Changing an antibody Fv against a bacterial dehydratase

The starting design is an antibody Fv for which the model finds no settled position on its target, a putative pterin-4-alpha-carbinolamine dehydratase from bacteria. Every structure and binding outcome here is a computer prediction, not a laboratory observation.

Starting design: VH: EVQLVESGGGLVQPGGSLRLSCAASGFSLRRYAIHWVRQAPGKGLEWVASIIDDVNLDYYADSVKGRFTISADTSKNTAYLQMNSLRAEDTAVYYCARPSTLSIWYAGLAYWGQGTLVTVSS VL: DIQMTQSPSSLSASVGDRVTITCRASQSINNHLAWYQQKPGKAPKLLIYSASTLQSGVPSRFSGSRSGTDFTLTISSLQPEDFATYYCQQGNVESITFGEGTKVEIK

Target: MPETLNPQQFNDLDNWDVDEKGQKISRSFKFKDFKEAWAFMSKCADYAEKMDHHPEWSNVYNKVEVTLTTHDAGGLTQKDLHLAQAMNSFSG

Here is the predicted structure of the unmutated complex.
């Protein structure tokens, strides 16, 4: 089981919010249109599947809401950090 | 203190195999990415492969996909690069390197080993 | 595939000169750009990461900047120990790419 990370280890992660308990991170992404939002989600899905770690997320048109946590660890792990970093890269 | 020491380089014939080791100390390779970067004589730096053991991620440059395999043994705090089907163009000094932070890709590579020379020649 | 175009490939300069080296990324990489110095027979040494953040122990005469996909390493006053080859490096979730290098030679 991956070791849990404290909130300070996410300080260099751009544009993500850490919840009050330090157990989840979240970000909202906005795109030009649905096609761009879907392309982003498709890249994220491939990466998530490779690392066997999947987001809690939703999409409405050009907006994607993402929450990351590691359920079986009861908090944040390196999996959440690495997936968030990948999502930031795919959104740019 | 963070240290990386490469070993296992040497002379090998084309089509041969060689396994490089990257012994880490001062940190757990379980959590940090380990990158292999090579430099052919008189040439620039070329990324080869990366591993992050804790999240089961590995990555390869196109030039080595299908021929090289990166792995880690966390009990020995050591990463490995298994190189098969070696070619003359694989001749290089091979470095292992670690980022300054837990970020895999976005932090600079702050820690480097001394390098180990691989020569692929008839 | 992100390509890094580094220029110039070499330059000659005198001690005290201001030296500027550039890298251009083929697409957006945010500020995910590092600079390295390498001397013959040695491993690369990290100078700058995140486009403009100076690595601990690196002299303040080194600086980095970004304008869109153009990145610049500046040495404000070249010293004898600065004659070396310099590389830029970008990281992406799938790969790392180095520039081709810039050799800085004494004039």

Numbering is sequential along each chain, and binder residues are marked heavy or light. Each mutant is made from, and compared with, the template, meaning the best design so far.

Problem: Heavy Val55, in CDR-H2, has no contacts that can be trusted. What does heavy V55A do to affinity for the target?

Solution: It lowers predicted affinity. Alanine offers less nonpolar surface, but without a reliable pose the cause is unknown.

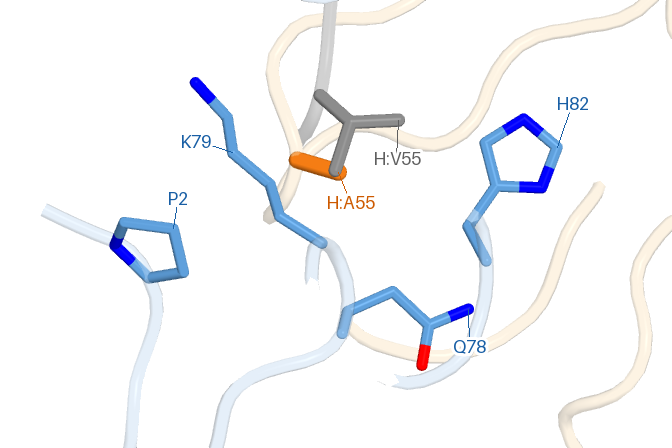
Heavy V55A, with the old side chain gray, the new one orange, and target Pro2, Gln78, Lys79 and His82 blue. These views use one predicted model apiece and draw its polar contacts as dashes; the text follows the consensus of the predictions, so the two can differ.

Problem: Heavy R31E reverses a charge in CDR-H1, where the arginine's partners are uncertain. Does it affect binding?

Solution: It seems to: predicted binding weakens. No pose settles, though the positive charge may be useful.

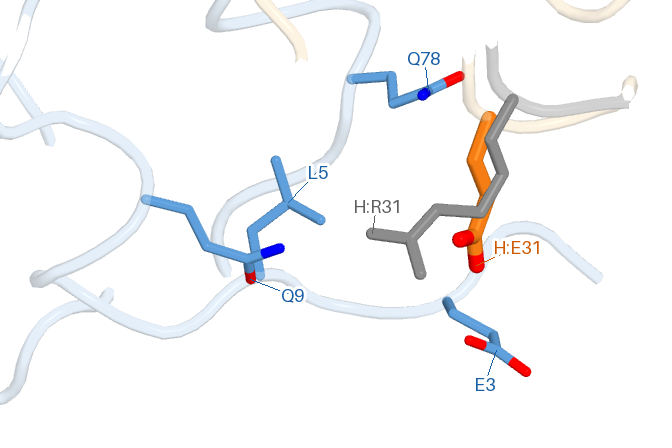
Heavy R31E with target Glu3, Leu5, Gln9 and Gln78.

Problem: Heavy L102M and I104A in CDR-H3 come with light N92F in CDR-L3, all at positions with undefined contacts. True or false: binding changes very little.

Solution: False; modelled binding deteriorates. Placement remains uncertain, and no single change can be blamed.

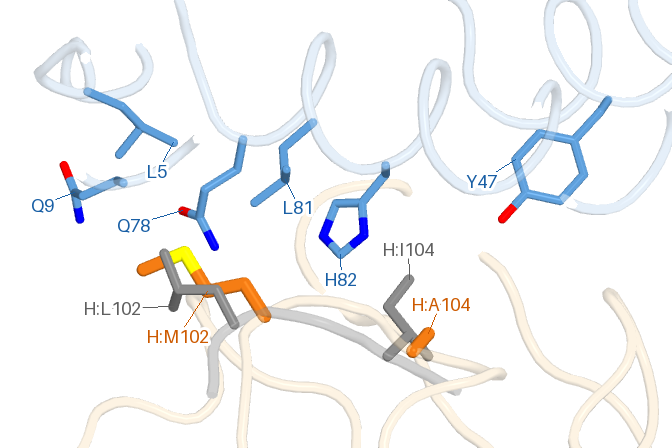
Heavy L102M and I104A with target Leu5, Gln9, Tyr47, Gln78, Leu81 and His82.

Problem: Heavy R31S trades the CDR-H1 arginine for a small polar residue. What's the verdict?

Solution: Unfavourable, with weaker predicted binding and no dependable pose. Losing arginine appears costly even when no negative charge replaces it.

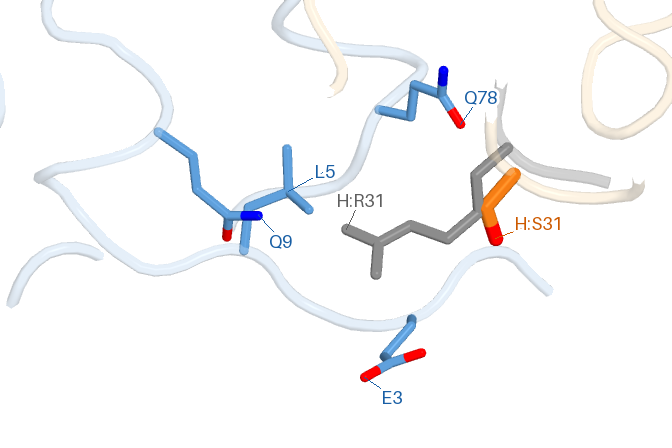
Heavy R31S with target Glu3, Leu5, Gln9 and Gln78.

Problem: Would you expect heavy R31L, a hydrophobic replacement for the same arginine, to help the binder engage?

Solution: No, it is expected to hinder engagement. The pose stays unresolved, but nonpolar bulk seems a poor substitute.

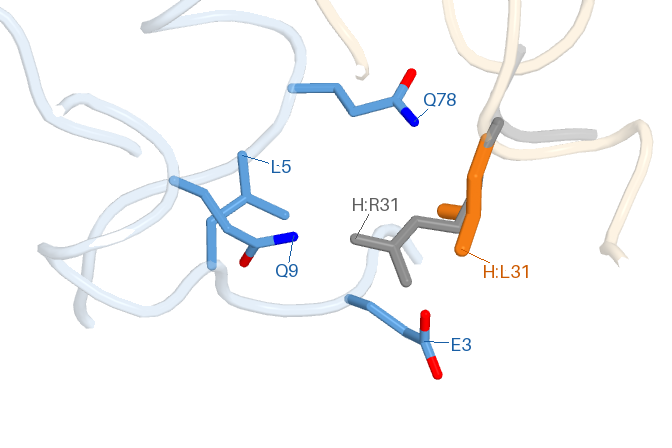
Heavy R31L with target Glu3, Leu5, Gln9 and Gln78.

Problem: Heavy R31D puts a short acidic side chain there. What does that do to affinity?

Solution: It lowers computed affinity, again without a clear pose, so the starting design remains the template. All four replacements remove a positive charge, which may be their shared weakness.

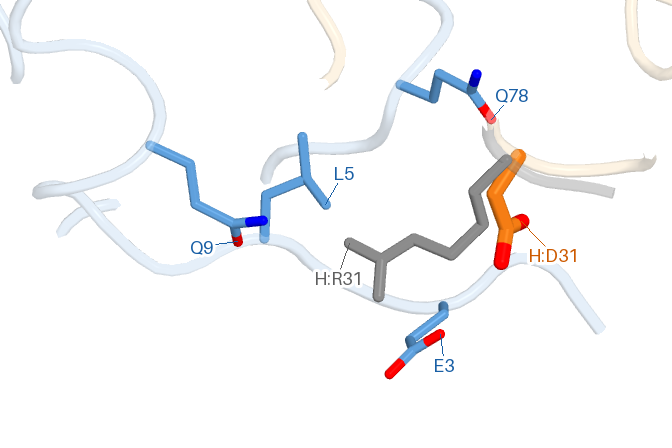
Heavy R31D with target Glu3, Leu5, Gln9 and Gln78.

Problem: Heavy Ser103, in CDR-H3, has no assignable partners. Tell me whether heavy S103Y affects binding.

Solution: It seems to: predicted binding improves, and this mutant becomes the template. A definite pose emerges, with heavy Tyr103 hydrogen bonding to the backbone of target Gln9 and Leu13 and resting against target Asp12, Leu13, Leu81 and Gln85. Its ring probably fills space between loop and helix that serine cannot, while carrying a hydroxyl out to the backbone.

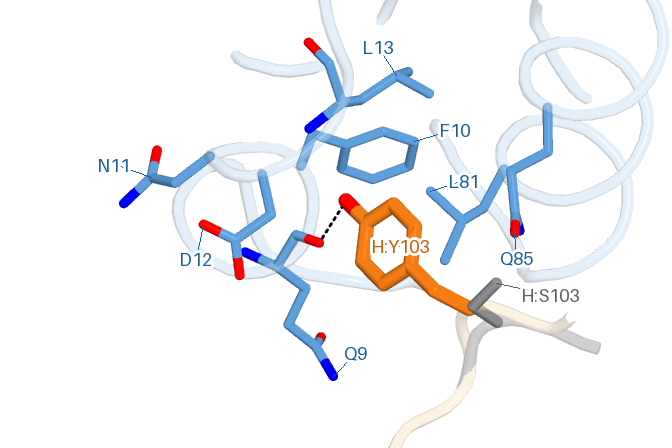
Heavy S103Y with target Gln9, Asp12, Leu13, Leu81 and Gln85.

Problem: Light Glu94, in CDR-L3, only grazes target Lys50. True or false: light E94Y changes binding very little.

Solution: False; computed binding improves, and the change is carried forward. Light Tyr94 lies against target Phe90, suggesting that an aromatic contact is worth more here than a marginal approach between opposite charges.

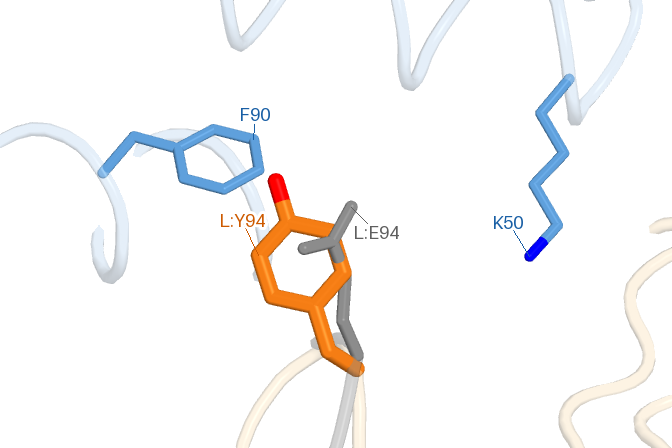
Light E94Y with target Lys50 and Phe90.

Problem: Heavy Tyr59, in CDR-H2, hydrogen bonds to target Tyr47. What's the verdict on heavy Y59R?

Solution: Strongly unfavourable, with far weaker predicted binding. The model can no longer place the binder reliably. Losing the tyrosine's bond, or bringing positive charge near target Lys50, could be responsible.

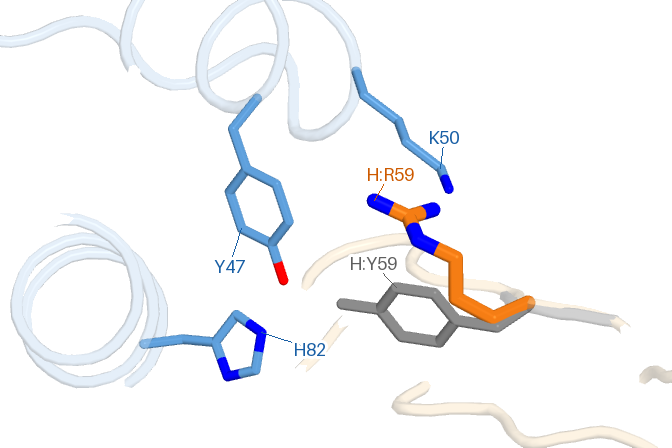
Heavy Y59R laid onto the template's pose, with target Tyr47, Lys50 and His82.

Problem: Heavy Ile52, in CDR-H2, just brushes target Gln78 and His82. Would you expect heavy I52L to help engagement?

Solution: No, it is predicted to hinder it greatly. The leucine meets target His82, but heavy Leu57 loses that same residue, and heavy Tyr103 loses its bond to the backbone of target Gln9. Moving the side chain's branch point may disturb how the surrounding loops sit.

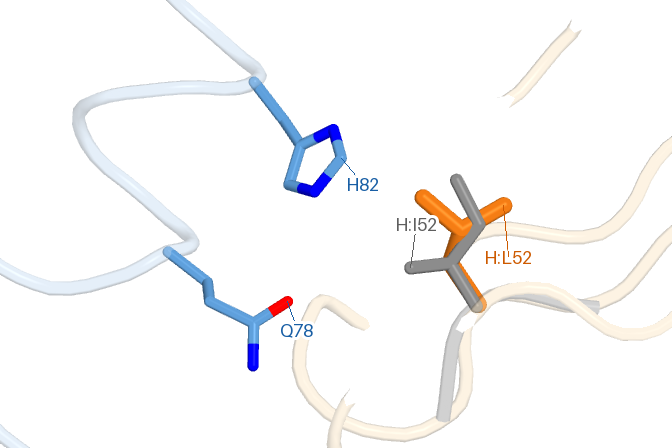
Heavy I52L with target Gln78 and His82.

Problem: In the current template, heavy Arg31 hydrogen bonds through its backbone to target Gln78. What does heavy R31L do to affinity now?

Solution: It lowers predicted affinity. Leucine keeps the backbone bond and touches target Glu3. That acidic neighbour probably prefers a positive side chain, which would fit every replacement tried here.

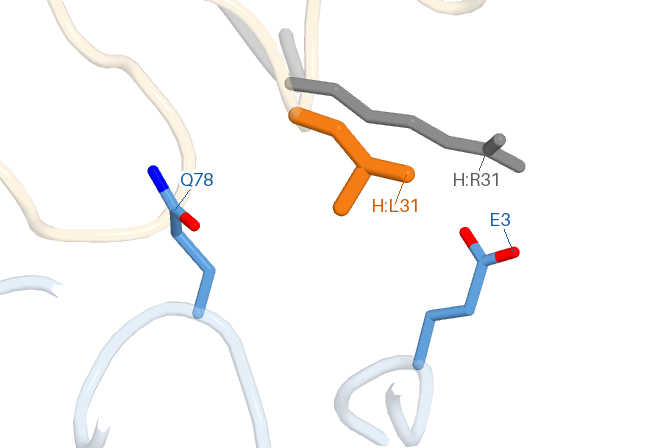
Heavy R31L with target Glu3 and Gln78.

Problem: In CDR-H2, heavy Asp54 touches target Pro2, and heavy Val55 sits against target Met51, Gln78, Lys79 and His82. In CDR-H3, heavy Leu102 meets target Gln78 and Leu81. Do heavy D54W, V55N and L102F together affect binding?

Solution: They seem to: modelled binding weakens sharply, and the pose becomes uncertain. Two large rings may crowd the helix bearing target Gln78, but the three effects cannot be separated.

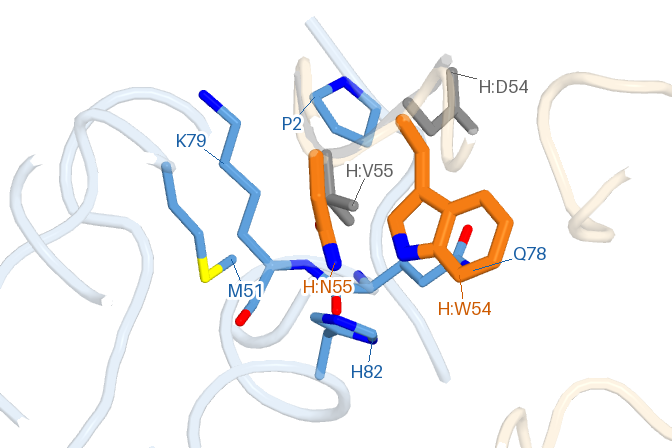
Heavy V55N and D54W laid onto the template's pose, with target Pro2, Met51, Gln78, Lys79 and His82.

Problem: Heavy Leu57, in CDR-H2, nestles among target Tyr47, Lys50, Met51 and His82. True or false: heavy L57K changes binding very little.

Solution: False; predicted binding deteriorates severely, leaving no trustworthy pose. Lysine probably brings a charge into a largely nonpolar contact, beside the like charge of target Lys50.

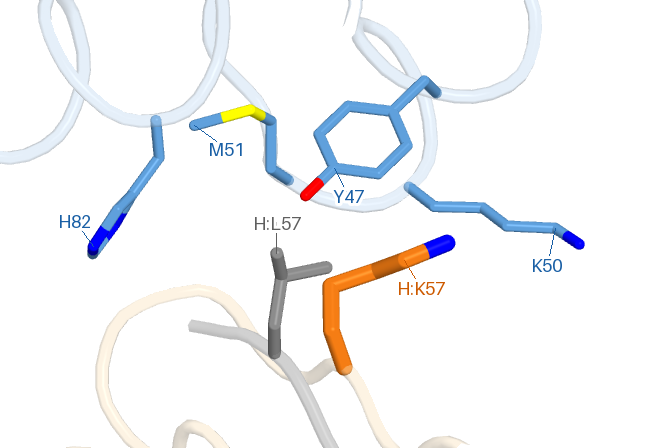
Heavy L57K with target Tyr47, Lys50, Met51 and His82.

Problem: Heavy I52G removes the side chain that skims target Gln78 and His82. What's the verdict?

Solution: Very unfavourable, with much weaker computed binding. The glycine makes no lasting contact, and heavy Val55 leaves target Met51, Gln78 and Lys79. New contacts do not compensate: heavy Asp53 hydrogen bonds to target His82, heavy Asp58 forms a salt bridge with target Lys50, and heavy Tyr106 meets target Gln85. Since leucine also fares badly, isoleucine's particular shape may support CDR-H2.

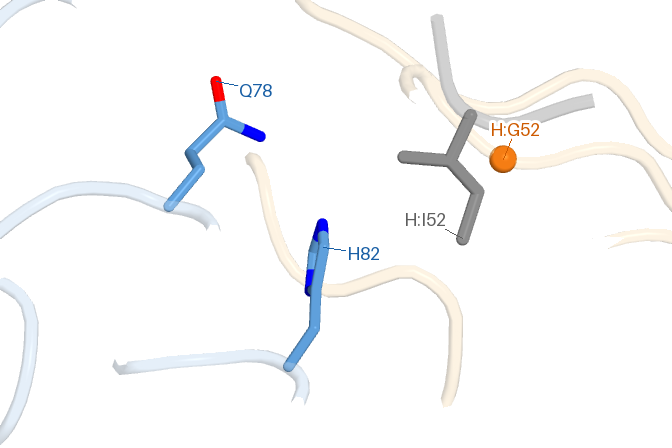
Heavy I52G with target Gln78 and His82.

Problem: Heavy Asp54 touches target Pro2, heavy Val55 meets target Met51, Gln78, Lys79 and His82, and heavy Trp105, in CDR-H3, covers target Gln85 and Ala86. Would you expect heavy D54V, V55S and W105S together to help engagement?

Solution: Yes, they are predicted to help greatly, and all three enter the template. Heavy Val54 rests on target Gln78, heavy Ser55 touches and hydrogen bonds to target His82, and heavy Ser105 has no consistent partner. Elsewhere, heavy Asn56 reaches target Met51, the backbone of heavy Leu102 bonds to target His82, and heavy Tyr103 bonds to the backbone of target Asp12. Heavy Leu57 gives up target His82, and heavy Leu102 gives up target Leu81. Smaller side chains may let both loops reseat, though this mutant alone cannot divide the credit.

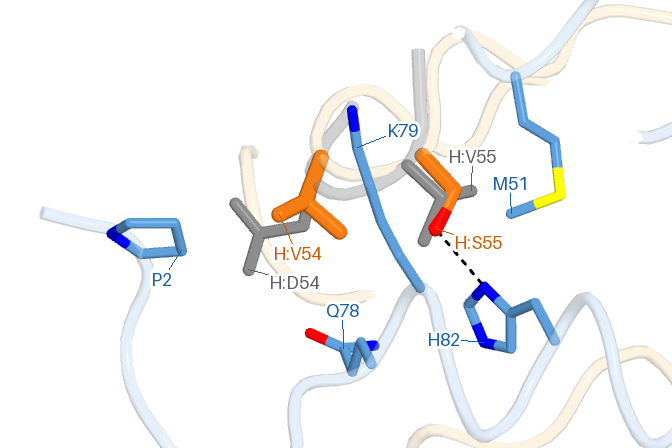
Heavy V55S and D54V with target Pro2, Met51, Gln78, Lys79 and His82.

Problem: Light Val93, in CDR-L3, contacts target Tyr47, Gln85 and Ala86, and its backbone hydrogen bonds to that tyrosine. What does light V93I do to affinity?

Solution: It leaves predicted affinity about the same, so the template keeps valine. Isoleucine also reaches target Ser89 and Phe90 but loses the backbone bond, and these effects may cancel.

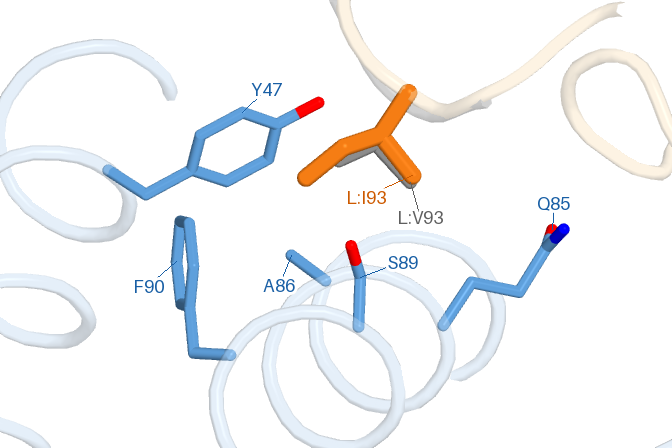
Light V93I with target Tyr47, Gln85, Ala86, Ser89 and Phe90.

Problem: Heavy Val54 leans on target Gln78. Tell me whether heavy V54D, restoring the original CDR-H2 residue, affects binding.

Solution: It seems to: predicted binding weakens, and valine stays. Aspartate still touches target Gln78, but heavy Leu102 shifts from that residue to target Leu5. This reversal isolates a contribution from valine, perhaps because it is easier to shield from water than a carboxylate.

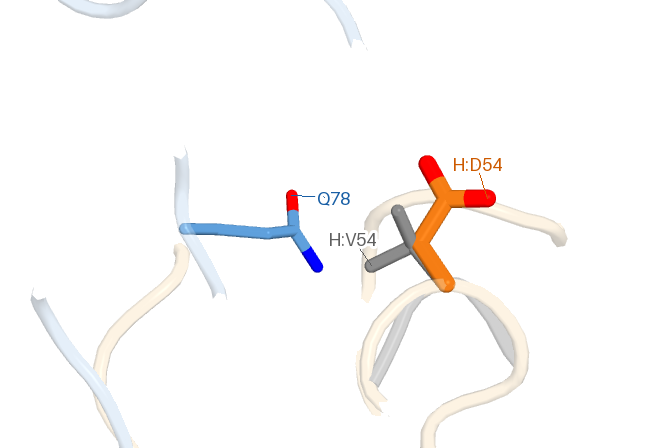
Heavy V54D with target Gln78.

The best design overall carries heavy D54V, V55S, S103Y and W105S with light E94Y. It is predicted to bind far better than the start, with a confidently modelled interface.

Final design: VH: EVQLVESGGGLVQPGGSLRLSCAASGFSLRRYAIHWVRQAPGKGLEWVASIIDVSNLDYYADSVKGRFTISADTSKNTAYLQMNSLRAEDTAVYYCARPSTLYISYAGLAYWGQGTLVTVSS VL: DIQMTQSPSSLSASVGDRVTITCRASQSINNHLAWYQQKPGKAPKLLIYSASTLQSGVPSRFSGSRSGTDFTLTISSLQPEDFATYYCQQGNVYSITFGEGTKVEIK

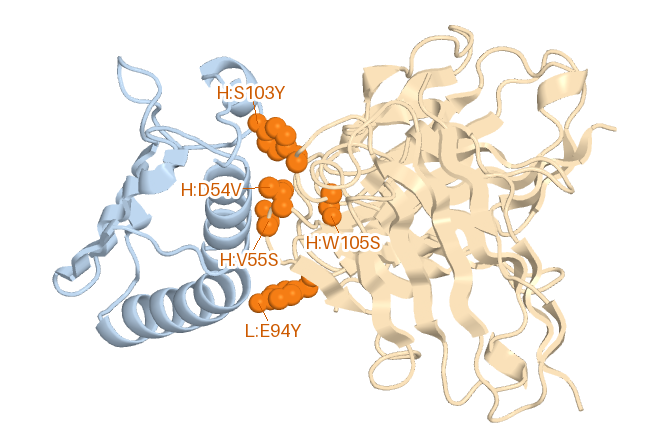
The whole final complex, with the target pale blue, the binder pale orange, and side chains that differ from the start as orange spheres.

The predictions favour a binder that covers the helical surface around target Tyr47, Met51, Gln78, His82 and Gln85, with an aromatic residue at either side. Tyrosine at heavy 103 reaches the backbone of target Gln9, Asp12 and Leu13, while tyrosine at light 94 meets target Tyr47 and Phe90. Between them, the backbones of heavy Leu102 and Ile104 supply hydrogen bonds, and light 93 accepts valine or isoleucine.

In CDR-H2, the model prefers isoleucine at heavy 52, nonpolar valine at heavy 54 and leucine at heavy 57. Serines at heavy 55 and 105 are supported only as part of a combined change. In CDR-H1 it favours heavy Arg31, which forms a salt bridge with target Glu3 in the final complex.

The predictions argue against removing that arginine, returning an acid to heavy 54, or putting positive charge at heavy 57 or 59. They also warn against treating a lightly contacting residue as free to vary: at heavy 52, even the close relative leucine carries a large predicted cost.